Researcher: The target is a putative TetR family transcriptional regulator from Actinomycetes: MSVSTSTETSTRARLIDALVVCLGERGFRETTVADIVRVARTSRRAFYQHFEDKQACFVAVLERVHDAMLAAIAAGVDEDADWRSQIGQAVDAYVGSIDAQPAVTLAWIRELPALGQSARPVQLRGMEALITLLVALSDTAAMRKAGISPMSRSTAILIWGGINELTATAVEQGRSVRSIAPAATAACIALVGANIVE

The starting minibinder is: MNFEDFVISFLEKIFGSPDLAELFLKLLRIFRKKFGGESSEEINKFVSEFIEEFIRNGEDMDEDEFIELFIRVFRRFKKRR

Modeller: Every structure and change in binding discussed here is predicted, not measured.

Researcher: Consider Asn57→Asp in the binder's third helix. Does it raise, lower or preserve binding?

Modeller: It preserves predicted binding, so the starting design remains the parent. Asn57 has no stable partner, and aspartate only grazes the target's Glu8, Thr9 and Ala13.

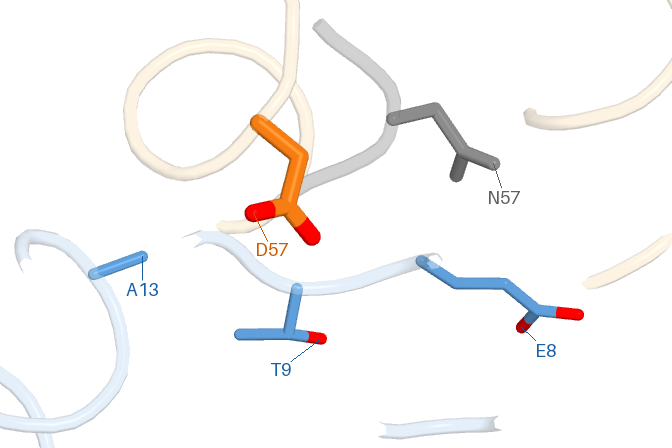
Asn57→Asp, with the old side chain gray, the new one orange, and target residues Glu8, Thr9 and Ala13 blue. Dashes in these pictures mark polar contacts in a single prediction; the discussion ignores those that don't recur across predictions.

Researcher: How would Glu4→Asp + Phe10→Tyr + Leu11→Lys, in the first helix, change the interaction?

Modeller: It is predicted to weaken it greatly. In the parent, Glu4 pairs with the target's Arg144, Phe10 rests against its Asp67, Leu70 and Ala71, and Leu11 brushes Ala71. Added polarity may suit this largely nonpolar patch poorly, but the design cannot be placed reliably.

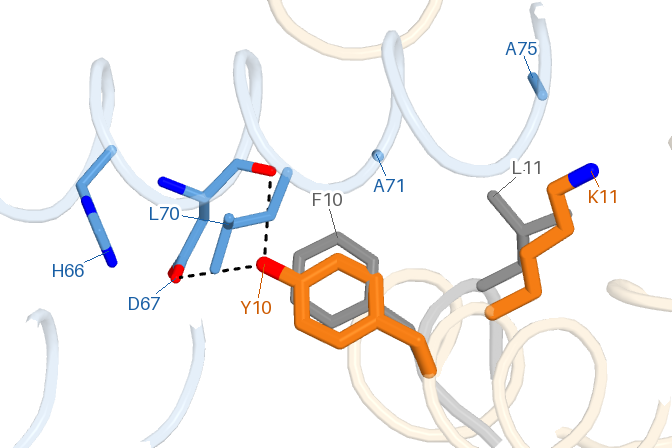
Phe10→Tyr and Leu11→Lys with target His66, Asp67, Leu70, Ala71 and Ala75.

Researcher: With Glu4→Asp + Phe6→Leu + Phe10→His, is the binder stronger or weaker?

Modeller: Weaker, by prediction. The parent's Phe6 lies against target Thr132, Leu133 and Ala136. Replacing both phenylalanines and shortening Glu4 could cost packing and a salt bridge, though without a trustworthy pose the cause stays open.

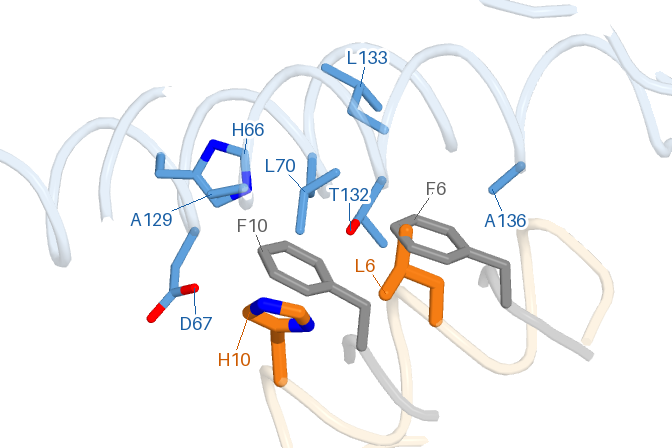
Phe6→Leu and Phe10→His among target residues including Leu70, Thr132, Leu133 and Ala136.

Researcher: Is Arg32→Gln, in the second helix, a help, a hindrance or neither?

Modeller: A predicted hindrance. Arg32 hydrogen-bonds to the target backbone at Ala75 and Gly76, where a helix ends. Exposed carbonyls there should favor a long, positive donor over glutamine, but the new binding arrangement is uncertain.

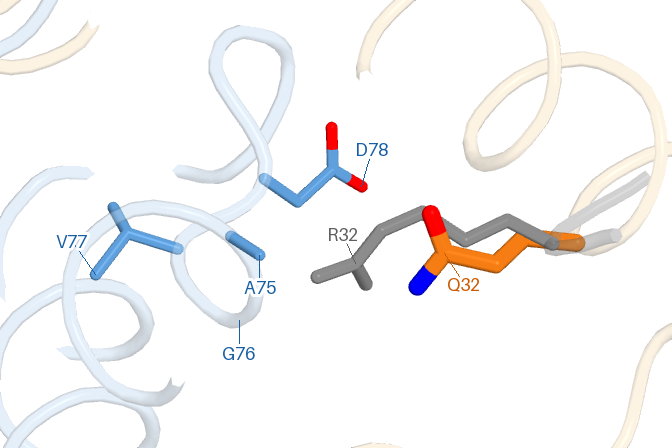
Arg32→Gln with target Ala75, Gly76, Val77 and Asp78.

Researcher: Does Met1→Pro, at the binder's tip, reduce its hold?

Modeller: No, the modelled hold becomes firmer, and this design becomes the parent. Met1 skims target Ala136 and Asp139, while proline makes no lasting contact, so local contacts don't explain the gain. The binder shifts, bringing Phe10 onto the target's Leu133 and Leu11 onto its Ala71, while losing hydrogen bonds to its Asp139 and Ala141.

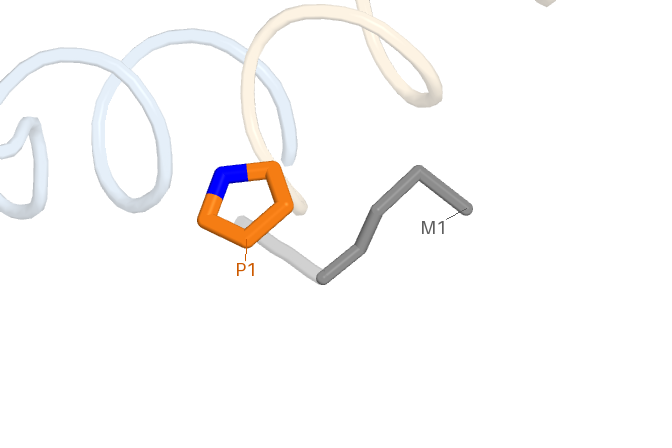
Met1→Pro, with the old binder laid onto the new pose.

Researcher: Consider Lys13→Asn + Ile14→Ser + Ile51→Met. Does binding rise, fall or stay level?

Modeller: Predicted binding falls sharply. Lys13 hardly reaches the target, but Ile14 covers its Asp67 and Ala68, and Ile51, from the third helix, its Ala68, Ala71 and Ala72. Disturbing that nonpolar cover is a plausible cause, although no dependable pose emerges.

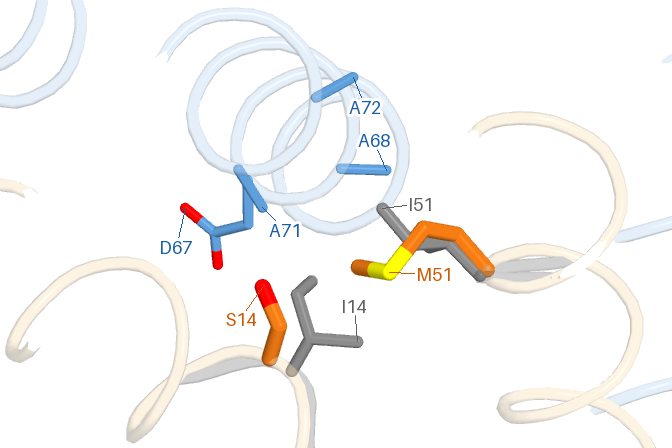
Ile51→Met and Ile14→Ser laid onto the parent's pose, with target Asp67, Ala68, Ala71 and Ala72.

Researcher: How would Glu4→Arg + Val7→Lys + Asn44→Gln change the interaction?

Modeller: It would strengthen it greatly in the prediction, making this the new parent. Glu4 sits near the target's like-charged Glu79, whereas arginine makes a backbone hydrogen bond with it. Lys7 keeps valine's contact with target Ala74, reaches Glu79 and bonds to the Val77 backbone. In the third helix, the longer Gln44 bonds to the target backbone at Gly76 instead of Gln89. Positive charge probably suits the target's acidic loop, but no single mutation can take the credit.

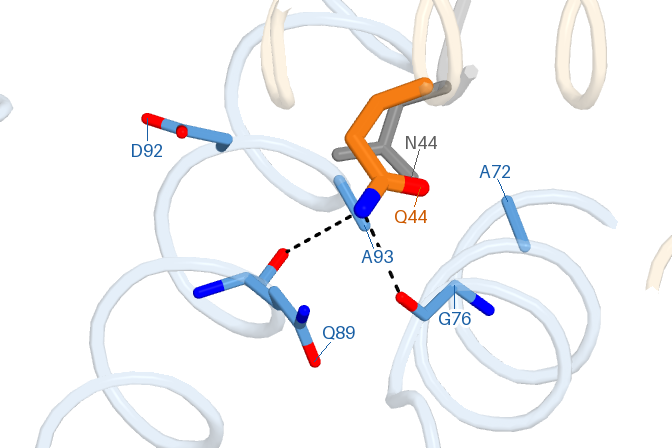
Asn44→Gln with target Ala72, Gly76, Gln89, Asp92 and Ala93.

Researcher: Would Ser48→Ile, in the third helix, make a stronger or weaker binder?

Modeller: Weaker, as computed. Serine hydrogen-bonds to the backbone of target Ser97. Isoleucine presses against Gly96 and Ser97 instead, which apparently doesn't repay the lost bond.

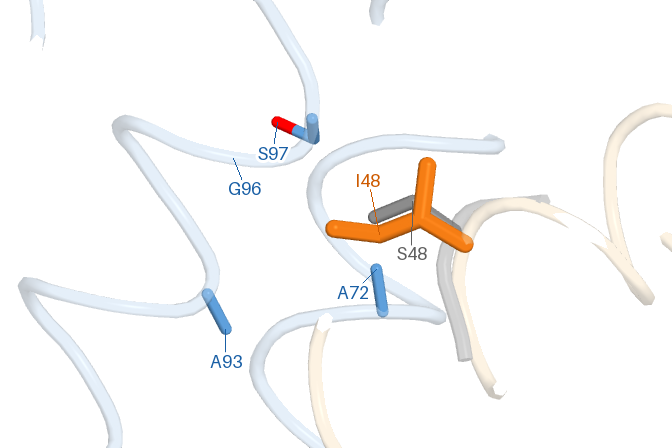
Ser48→Ile with target Ala72, Ala93, Gly96 and Ser97.

Researcher: What is your verdict on Lys7→Gln + Ile55→Arg + Glu59→Ser?

Modeller: A hindrance to predicted binding. Gln7 still bonds to the target backbone but loses Glu79. Ile55 leans on the target's Arg64, so arginine there brings like charges together, and Arg56 loses its salt bridge to target Asp17. Any of these could matter, while position 59 makes no steady contact either way.

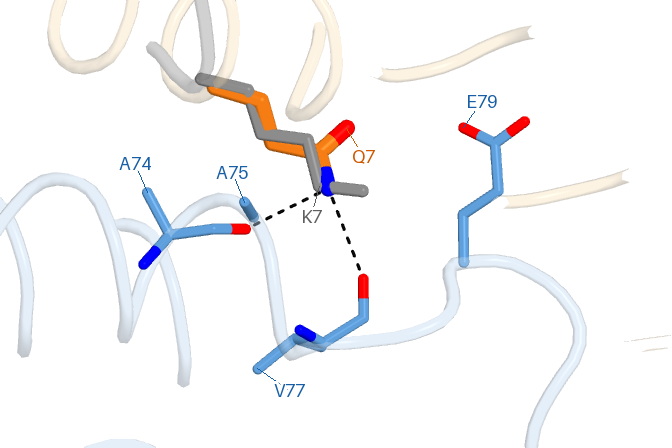
Lys7→Gln with target Ala74, Ala75, Val77 and Glu79.

Researcher: Does Arg4→His loosen the hold?

Modeller: No, the expected hold is about the same, and the parent keeps arginine. Histidine only brushes target Glu79, but Lys7 gains a salt bridge to that residue, perhaps compensating.

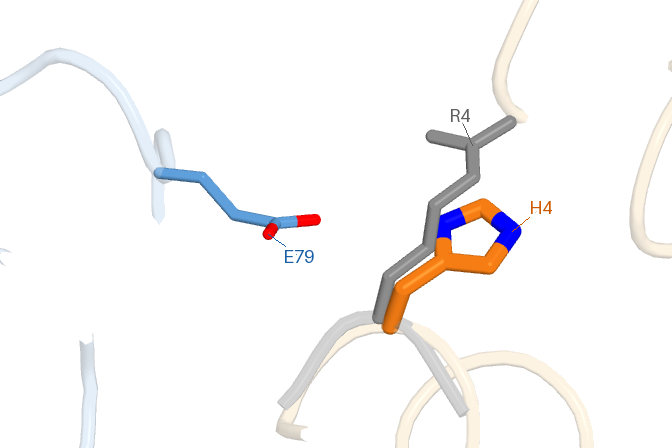
Arg4→His with target Glu79.

Researcher: Consider Phe10→Asn + Glu41→Lys + Ser48→Ile. What happens to binding?

Modeller: It drops steeply in the prediction. Phe10 spans target Leu70, Ala74 and Leu133, whereas the small, polar asparagine reaches only Leu70 and Ala71. Reversing Glu41's charge removes its salt bridge to target Arg178, and Ile48 again sacrifices serine's hydrogen bond. Of the three, only Ser48→Ile has been seen to hurt alone.

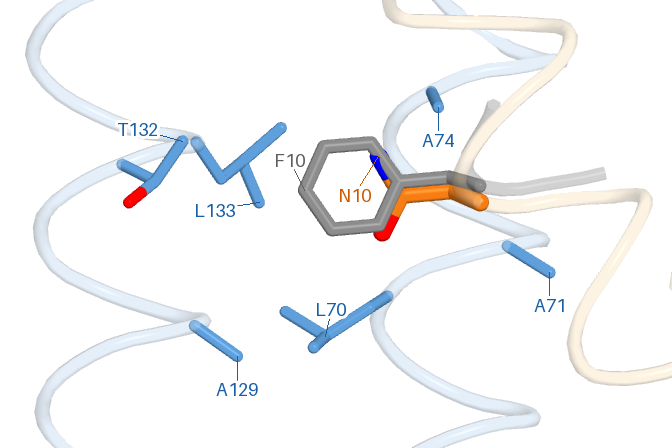
Phe10→Asn among target residues including Leu70, Ala71, Ala74 and Leu133.

Researcher: How would Ile14→Phe change the interaction?

Modeller: The prediction is little change, so isoleucine stays. Both side chains cover target Asp67 and Ala71, and contacts gained and lost further along the first helix may cancel out.

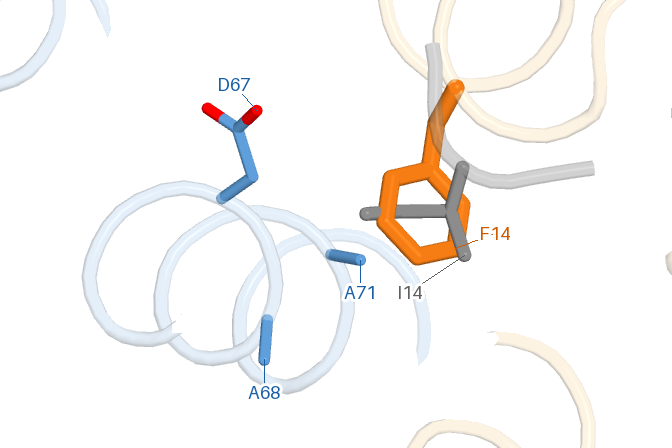
Ile14→Phe with target Asp67, Ala68 and Ala71.

Researcher: If Phe6→Val were made, would you call the binder stronger or weaker?

Modeller: Stronger, as modelled, and it becomes the parent. Valine keeps the contact with target Ala136 and gives up Thr132. The target's Glu79 gains a salt bridge to Lys7 and loses its backbone hydrogen bond with Arg4. A smaller side chain may let the helix settle better, though the contacts don't establish that.

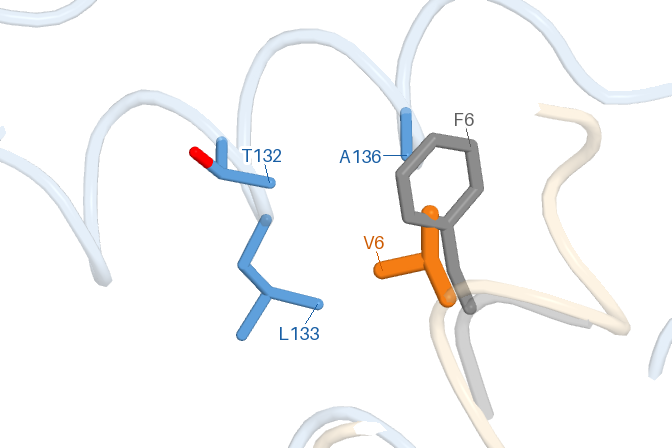
Phe6→Val with target Thr132, Leu133 and Ala136.

Researcher: Is Arg29→Asp, in the second helix, a help or a hindrance?

Modeller: Neither, by prediction, so arginine stays. Its salt bridge to target Asp80 disappears and aspartate finds no partner, suggesting that this pairing contributes little.

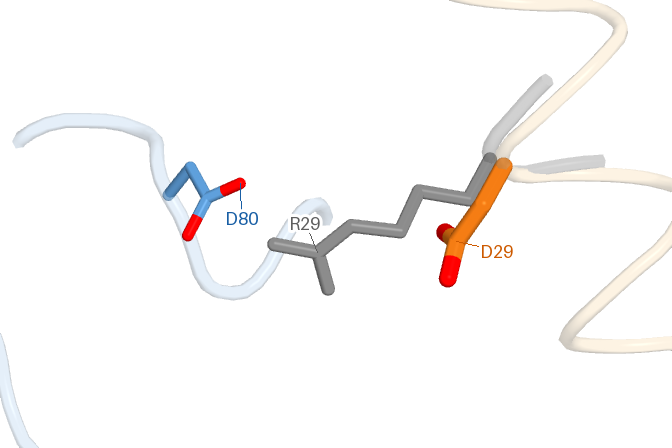
Arg29→Asp with target Asp80.

Researcher: Does Ile14→Val reduce the hold?

Modeller: No, the computed hold is comparable, and the parent stands. Valine still meets target Asp67 and Ala71, so this position seems to accept nonpolar side chains of several sizes.

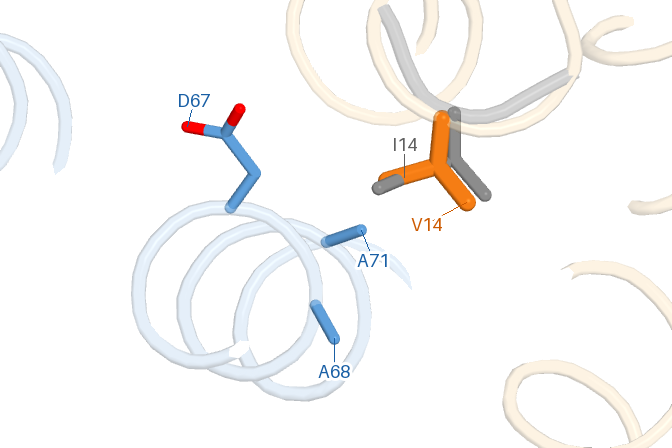
Ile14→Val with target Asp67, Ala68 and Ala71.

Researcher: Which design is best overall?

Modeller: The one carrying Met1→Pro + Glu4→Arg + Phe6→Val + Val7→Lys + Asn44→Gln, predicted to bind far better than the start: PNFRDVKISFLEKIFGSPDLAELFLKLLRIFRKKFGGESSEEIQKFVSEFIEEFIRNGEDMDEDEFIELFIRVFRRFKKRR

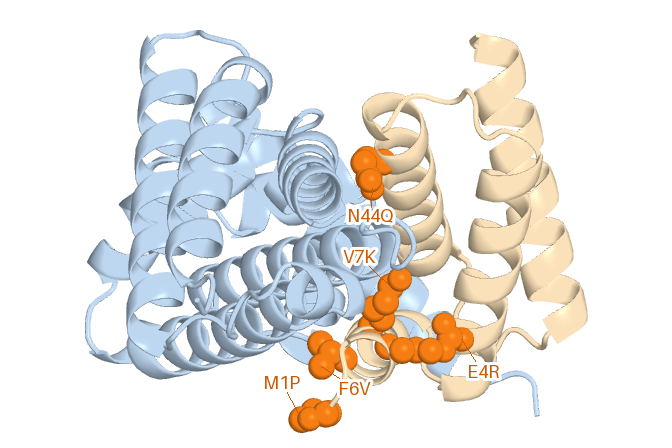
The final complex, with the target pale blue, the binder pale orange and side chains that differ from the start as orange spheres.

Researcher: What does this target want from a binder?

Modeller: The predictions favor nonpolar cover for the target's alanine-rich helix and nearby leucines, supplied by the binder's Phe3, Phe10, Leu11, Ile14 and Ile51. Valine is preferred to phenylalanine at position 6 and proline to methionine at 1, while 14 accepts valine, isoleucine or phenylalanine.

Around the target's Gly76 and Glu79, they favor long hydrogen-bond donors: Arg32, and Lys7 and Gln44, which arrive together with Arg4. Histidine also serves at 4, and the salt bridge from Arg29 appears dispensable.

They argue against giving up the bonds from Arg32 and Ser48 to the target backbone. Less certainly, because the evidence comes from combined mutations, they disfavor polar replacements at binder positions 10 and 14, acidic residues at 4, and positive charges at 41 and 55, which face target arginines.